# Side-chain changes in a minibinder against bacterial ATPase P

The chosen site on bacterial ATPase P mixes acidic and basic side chains with glycine-containing stretches of accessible backbone. A binder must accommodate both kinds of charge while fitting against a surface that in places offers little side chain to grip. The starting point was a 78-residue helical minibinder. All structures and binding effects described here were computed, and none was measured.

Target sequence: MKTVTIPGWGSIEIKNVVLDLNGTITESGEPIPGILDYLQTLSSKGFKVYILSGDTRGILREKFEHISAVHTVTAETAGAKKAFVESIGPEVTVCIGNGNIDIGMFKISGLSICTIQAEGASANALLHADIVVTHVRQAIDIILDSKKLIATLRR

Starting binder sequence: MSRAERVRRLERRLFERAQRIVERADKIPNLRLLRKRIKSAIEDAEEALRSIPGFSREAYMRTMRLLEELRERVRRRS

Folding the sequences together gives this model.
């Protein structure tokens, strides 16, 4: 758990990091290079890390399941993603995604980050996010480094 | 479960969510986050009334009463 006070924006407590799988931590069906190490680093710093997967099964999901303390969660719809975030404490959760299916969880999370990568991002998802990044590594760096978070959101 | 039962379950779920936000309001120190939670709950209730056949106006108004009262209380605190 990590607490950050952001001048003019508010204080946030971060316990959970929720990442969408397709288009956010993957590219063309493969993990983004280095992402497994970054997820392990989040976990080693005491964050609870959850990966939301649709009805896709097998090889891609399995690549993330062997990371200790990273949880893969089946959530096939926007409603299921929002309900999962609701169940783990949305106000202490950072949500990271790129699609319309992520907007519901963005609207209730303590912090929302939209990624614009090779598969693009929904314009509406971007408009509902607190932070926009061009690579998911940047989202993880912001979570790990309070100075970056403050610099981005302060007023 | 029938369609009517699913609608009644949704009505209860929306109301219970509103109750939880009210109950936790003093435990959420960041007013921006509290306002965000209230807004999302209001939007969900409005969308349900607009889009789901058989969603009760009475159930909508019960949920909205909690959320509007809380929103006003939060406004006075800020």
């Amino acid at each position: 758990m990590k607490t950050v006070t952001i001048p003019g924006w508010g204080s946030i407590e971060i316990k959970n990091v929720v990442l969408d799988l397709n288009g956010t931590i993957t590219e063309s069906g493969e993990p983004i290079p280095g992402i497994l190490d970054y997820l392990q680093t989040l976990s080693s710093k005491g964050f609870k890390v959850y990966i939301l997967s649709g009805d896709t099964r097998g090889i891609l999901r399995e690549k993330f399941e062997h990371i200790s303390a990273v949880h893969t969660v089946t959530a096939e719809t926007a409603g299921a993603k929002k309900a999962f975030v609701e169940s783990i404490g949305p106000e202490v959760t950072v949500c990271i995604g790129n699609g319309n299916i992520d907007i519901g969880m963005f609207k209730i999370s303590g912090l929302s980050i939209c990624t614009i990568q090779a598969e693009g991002a929904s314009a509406n998802a971007l408009l509902h996010a607190d932070i926009v990044v061009t690579h998911v590594r940047q989202a993880i760096d912001i979570i790990l480094d309070s100075k970056k978070l403050i610099a981005t959101l302060r007023r | 479960m029938s369609r009517a039962e699913r609608v009644r379950r949704l009505e209860r779920r929306l109301f219970e969510r509103a109750q939880r936000i009210v109950e936790r309001a003093d435990k959420i120190p960041n007013l921006r986050l509290l306002r965000k939670r209230i807004k999302s709950a209001i939007e969900d209730a409005e969308e349900a009334l607009r889009s789901i056949p058989g969603f009760s106006r009475e159930a909508y108004m019960r949920t909205m009463r909690l959320l509007e009262e809380l929103r006003e209380r939060v406004r006075r605190r800020s």

In the starting model, the binder's second helix made most of the contacts, assisted by the first helix and the connecting loop. Each trial mutated the best design up to that point, called the incumbent, and was compared with it. All mutations were in the binder.

## Trial 1: L33M

L33M ranked lower than the starting design. Leucine in the second helix had rested against target G110, whereas the methionine variant could not be placed with confidence. A flexible, unbranched chain may fit this patch of backbone less snugly.

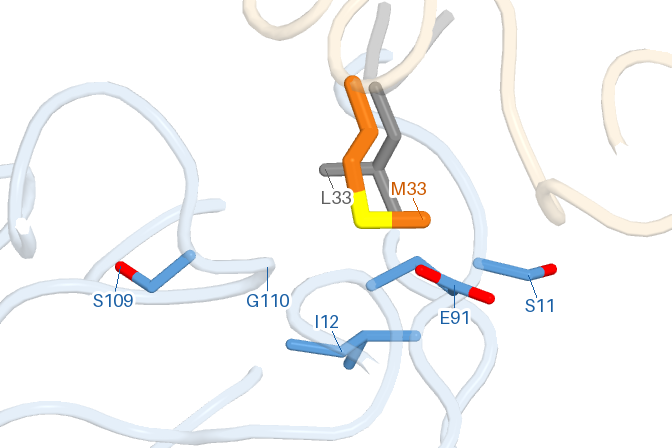
L33M near target I12, E91 and G110, with the old side chain in gray, the new one in orange and target residues in blue. Here and below, any dashes link polar atoms that lie close in one sampled model; only those that persist from model to model count as bonds in the text.

## Trial 2: R32M

R32M was predicted to diminish binding greatly. This second-helix arginine had lain against target W9, hydrogen-bonded to the G110 backbone and formed a salt bridge with D130. Methionine keeps a long nonpolar chain but cannot supply those polar interactions, which may explain why no reliable complex emerged.

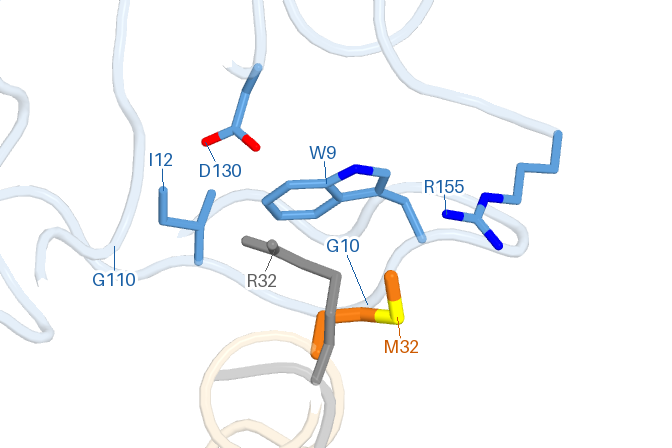
R32M near target W9, G110, D130 and R155.

## Trial 3: R37H

With R37H, the design came out behind in the prediction. From the second helix, arginine had paired with target E86 and leaned on P90 and I108. The variant's placement was uncertain. Histidine, shorter and mostly neutral, probably could not combine that reach and charge.

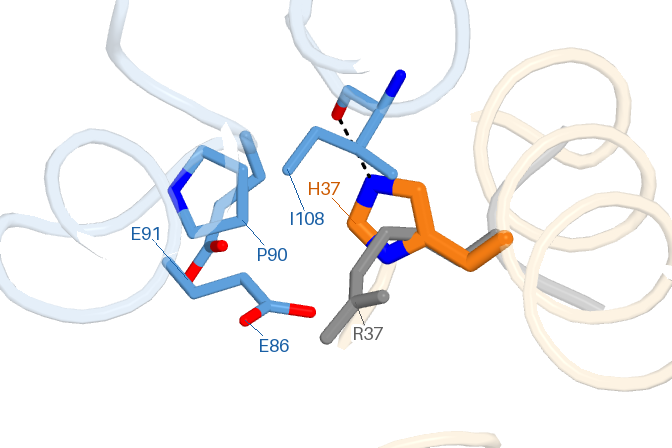
R37H near target E86, P90, E91 and I108.

## Trial 4: R17K and R32E

R17K and R32E together were inferior by the score. The first-helix change retained a positive charge near target K82, while the second-helix change put an acid where arginine had engaged target D130. Repulsion there was plausible, but no dependable pose was obtained and the effects were not separated.

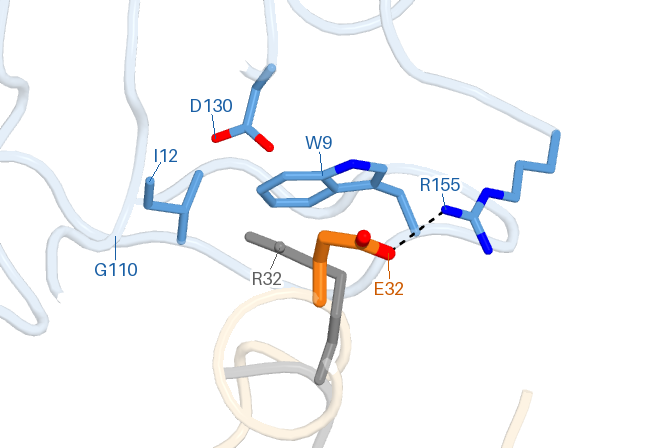
R32E near target W9, G110, D130 and R155.

## Trial 5: N30W

N30W ranked far lower. The loop asparagine had nestled against target G10 and S11, hydrogen-bonding to the S11 backbone. Tryptophan left the binding mode unresolved, perhaps because its bulky ring could not reproduce the close approach of a small amide.

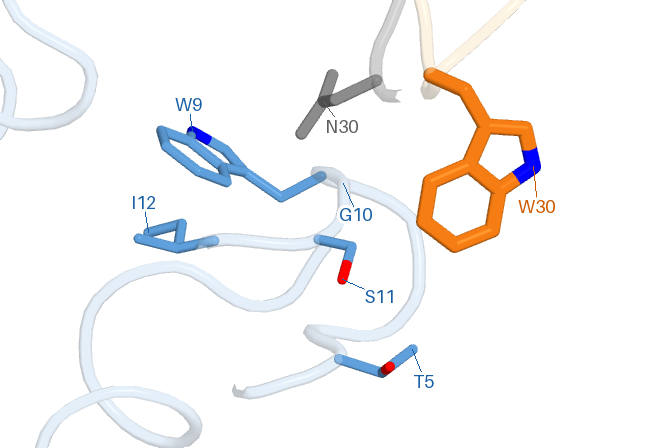
N30W near target W9, G10 and S11.

## Trial 6: L33I

L33I was predicted to boost binding greatly and became the incumbent. Where leucine had touched only target G110, isoleucine also reached I12 and E91. The two are isomers, so the gain probably reflected shape: branching next to the backbone may suit this surface better than the shapes of leucine or methionine.

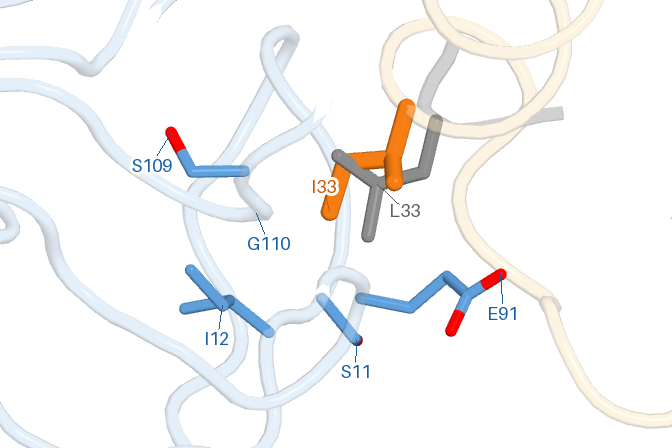
L33I near target I12, E91 and G110.

## Trial 7: R17D and R24N

The first-helix pair R17D and R24N came out far behind in the prediction. R17 had lain against target E86, close to the like-charged K82, and R24 had formed a salt bridge with E91. Neither replacement kept a stable contact.

Elsewhere, binder R20 lost its salt bridge to target E86, I28 left E91, and N30 left G10. New hydrogen bonds from binder N30 and R32 to target S11, and packing of E43 on K107, did not compensate. Removing positive charge opposite the target's glutamates probably loosened this side, although neither mutation was tested alone.

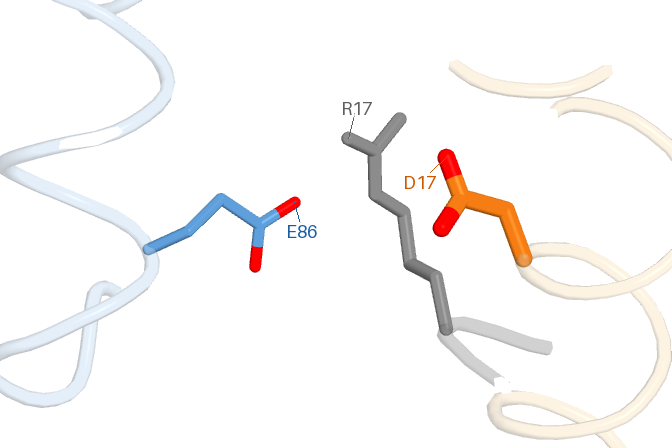
R17D near target E86.

## Trial 8: R32M and E43K

Combining R32M with E43K was far inferior by the score and yielded no trustworthy pose. In the incumbent, R32 still lay on target W9 but sat near the like-charged R155, without its earlier D130 salt bridge. E43, further along the second helix, paired with target K107. Lysine would turn that attraction into repulsion, but either mutation could have contributed.

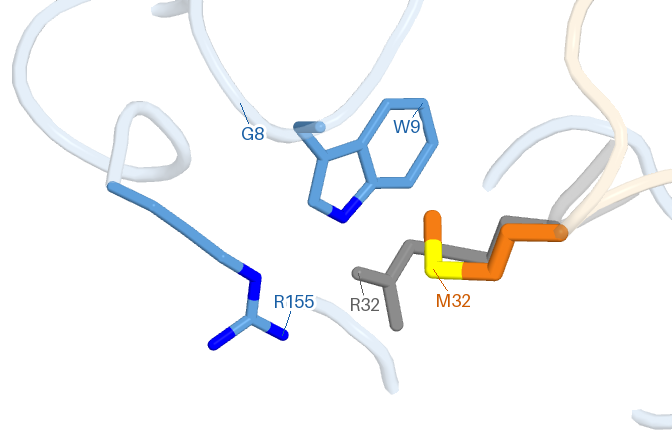
R32M near target G8, W9 and R155, with the variant overlaid on the earlier design's pose.

## Trial 9: E23R

E23R ranked about level with the incumbent and was not retained. Neither side chain at this first-helix position made lasting contact with the target, which probably explains the tolerance of a charge reversal. Binder R32 gained a hydrogen bond to the target W9 backbone without evident benefit.

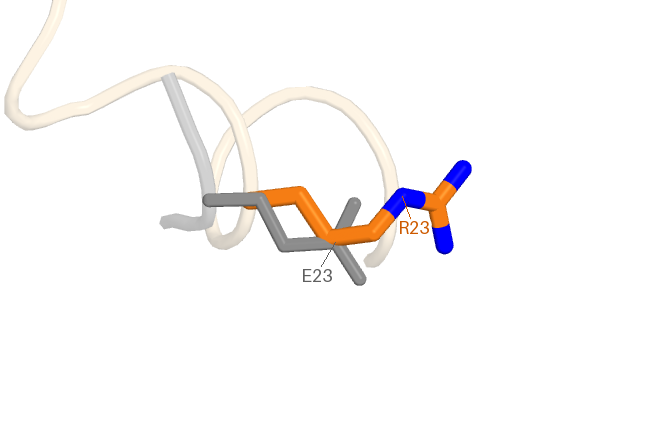
E23R, with no target residue near enough to be drawn.

## Trial 10: L14A and I33L

Together, L14A and I33L were predicted to diminish binding sharply. Leucine at position 33 kept target E91 and G110 but lost I12. The salt bridge from binder R20 to target E86 and the contact of N30 with G10 also disappeared. This agreed with the earlier preference for isoleucine, although L14A, which made no stable target contact before or after, might also have weakened the first helix's packing within the binder.

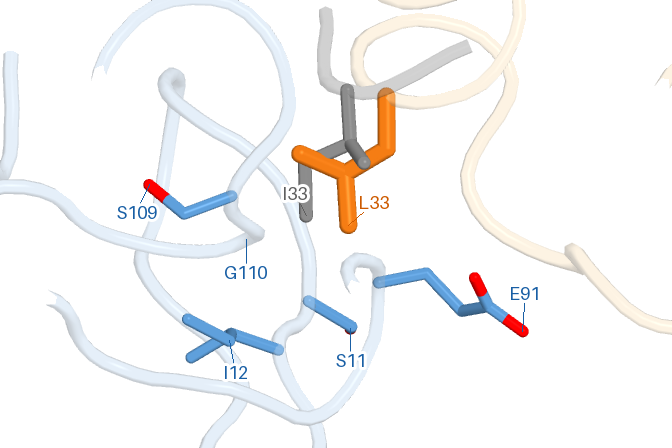
I33L near target I12, E91 and G110.

## Trial 11: I28L

The loop mutation I28L ranked far lower. Both isomers rested against target E91, so the contacts did not explain the difference.

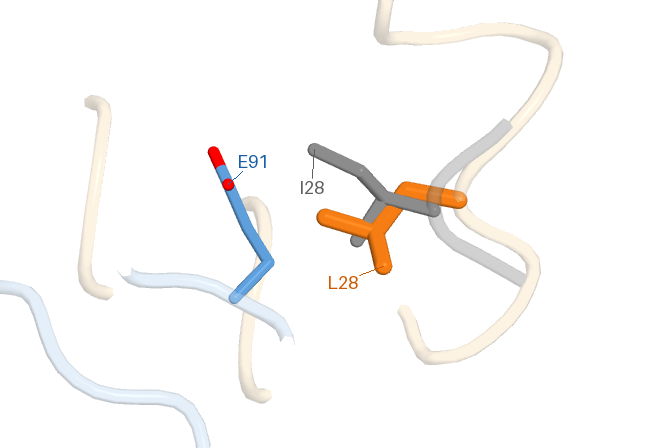
I28L near target E91.

## Trial 12: E43Q

E43Q left the design far behind in the prediction. Glutamine is close to glutamate in size but cannot form its salt bridge with target K107, and the complex was no longer modelled convincingly. This suggested that the negative charge itself mattered.

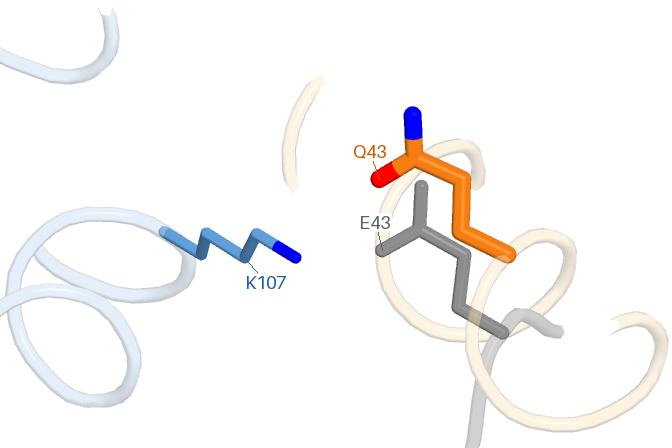
E43Q near target K107.

## Trial 13: K36W

By the score, K36W was far inferior. This second-helix lysine had hydrogen-bonded to the backbone of target F106 and S109, lain along K107 and paired with D130. No reliable pose was found with tryptophan. A slender chain ending in an ammonium group probably suits this gathering of oxygen atoms much better than a broad, neutral ring.

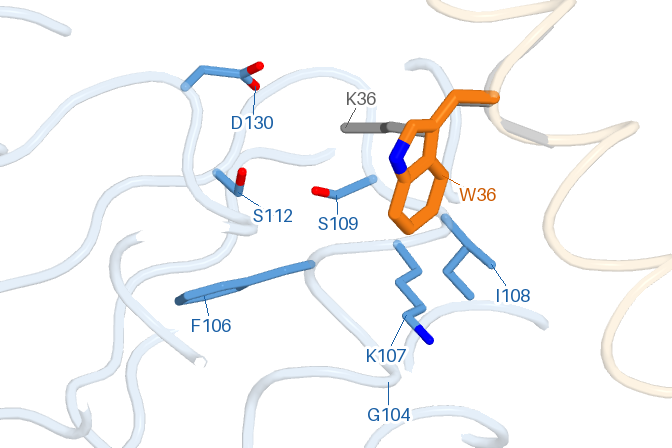
K36W near target F106, K107, S109 and D130, with the variant superposed on the earlier design's pose.

## Trial 14: R32K and E43Q

R32K with E43Q was predicted to diminish binding heavily, and the pose was again uncertain. Lysine kept the charge of R32 but lacked its flat guanidinium group, which may suit target W9. Because E43Q alone, which removed the pairing with target K107, had already caused a large drop, the effect of R32K remained unknown.

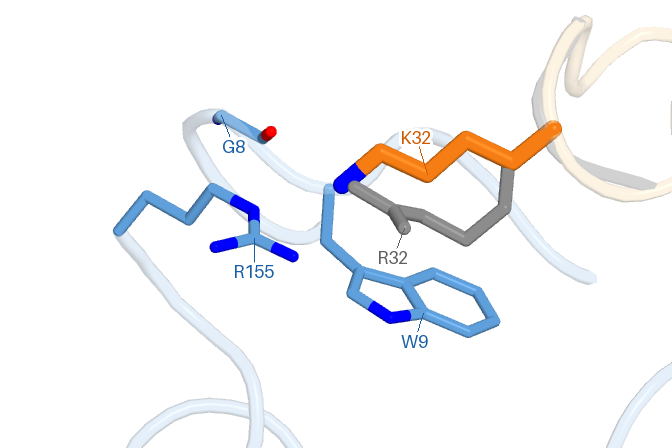
R32K near target G8, W9 and R155, with the variant overlaid on the earlier design's pose.

## Trial 15: R17V and I42M

R17V and I42M came out ahead in the prediction, and both were carried forward. Valine preserved the contact with target E86 while removing the positive charge near K82. Position 42, in the second helix, had no persistent target contact with either residue. Relief of repulsion was a plausible cause, but an indirect contribution from methionine could not be excluded.

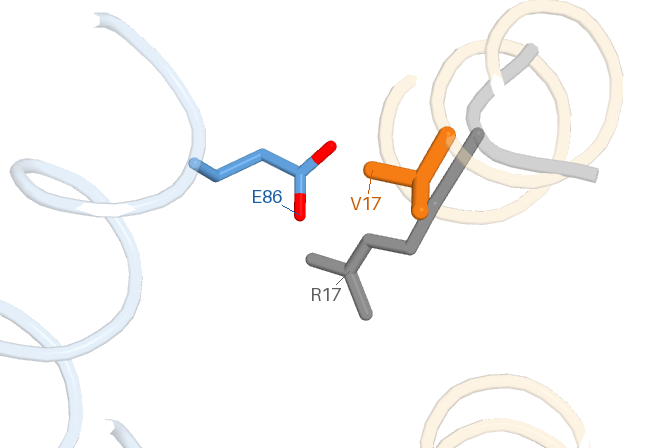
R17V near target E86.

## Trial 16: E43K

On its own, E43K ranked lower than the new incumbent. The salt bridge with target K107 vanished, and lysine found no stable partner. As with glutamine, loss of the acid probably accounted for the decline. The smaller penalty here arose in a different background and did not show that lysine was preferable to glutamine.

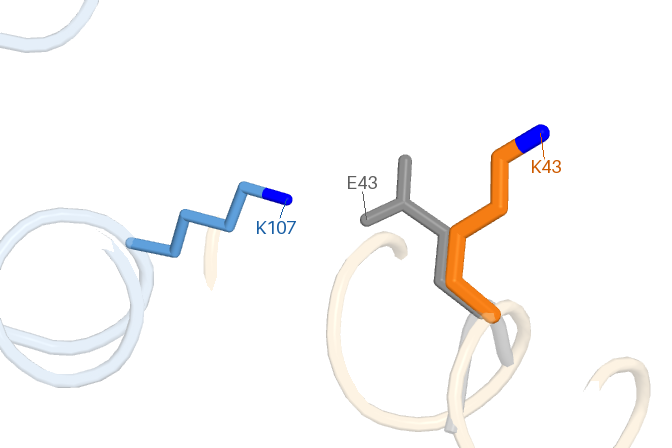
E43K near target K107.

## Trial 17: R13Y

R13Y was superior by the score and joined the incumbent. The first-helix arginine had made no sustained target contact, while tyrosine just grazed target A83 and E86. The ring may have added a little coverage at the edge of the interface, but such light contact offered only a partial explanation.

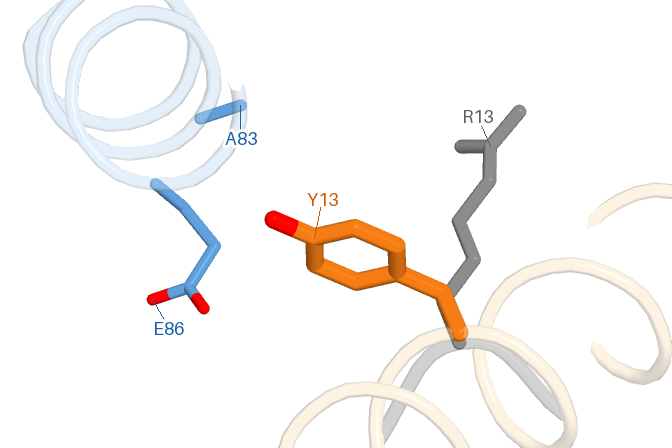
R13Y near target A83 and E86.

## Trial 18: I28L

Repeated in this background, I28L left predicted binding essentially unchanged and was not kept. Both residues again lay against target E91. The contrast with trial 11 suggested that the effect depended on the surrounding sequence or on variability in the prediction.

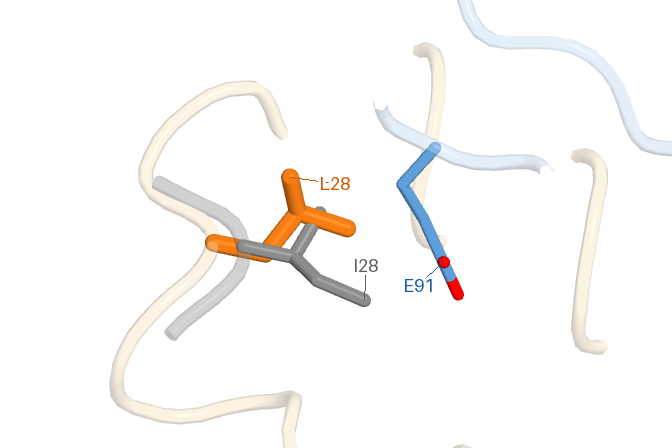
I28L near target E91.

## The final design

The best design overall, from trial 17, carried R13Y, R17V, L33I and I42M. It ranked far higher than the start, and its interface was predicted with confidence.

Final binder sequence: MSRAERVRRLERYLFEVAQRIVERADKIPNLRILRKRIKSAMEDAEEALRSIPGFSREAYMRTMRLLEELRERVRRRS

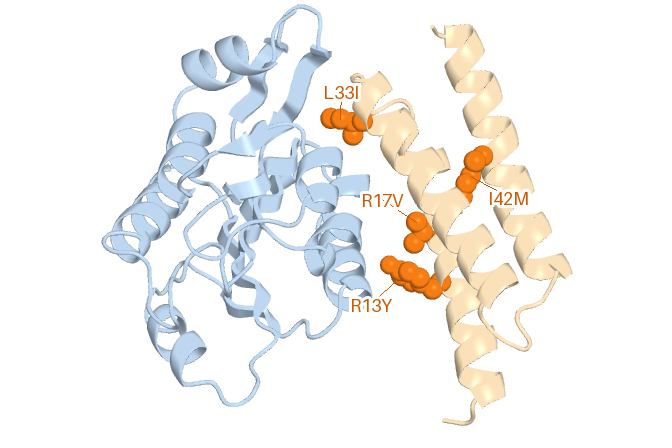
The final complex, with the target in pale blue, the binder in pale orange and side chains that differ from the start as orange spheres.

## What the predictions favor at this site

The predictions favored a second helix with charges matched locally to the target. Binder K36 supplied a slim cation for target D130 and the F106 and S109 backbone, R37 a long cation for E86 and E91, and E43 an acid for K107. Binder S40 and D44 engaged target K82 but were never varied. Arginine remained the preferred residue at position 32, against target W9, despite its proximity to R155.

Close fit also appeared to matter. Isoleucine was favored at binder position 33, against target E91 and G110, although its I12 contact did not persist in the final model. Position 30 suited a small amide able to bond to the target S11 backbone, and isoleucine was the safer choice at 28.

On the first helix, the favored arrangement kept R20 and R24 opposite target E86 and E91, with tyrosine at 13 and valine at 17, the last supported only alongside I42M. The predictions argued against tryptophan at 30 or 36, methionine at 32 or 33, histidine at 37, loss of the negative charge at 43, and removal of the arginines at 17 and 24 in favor of aspartate and asparagine together.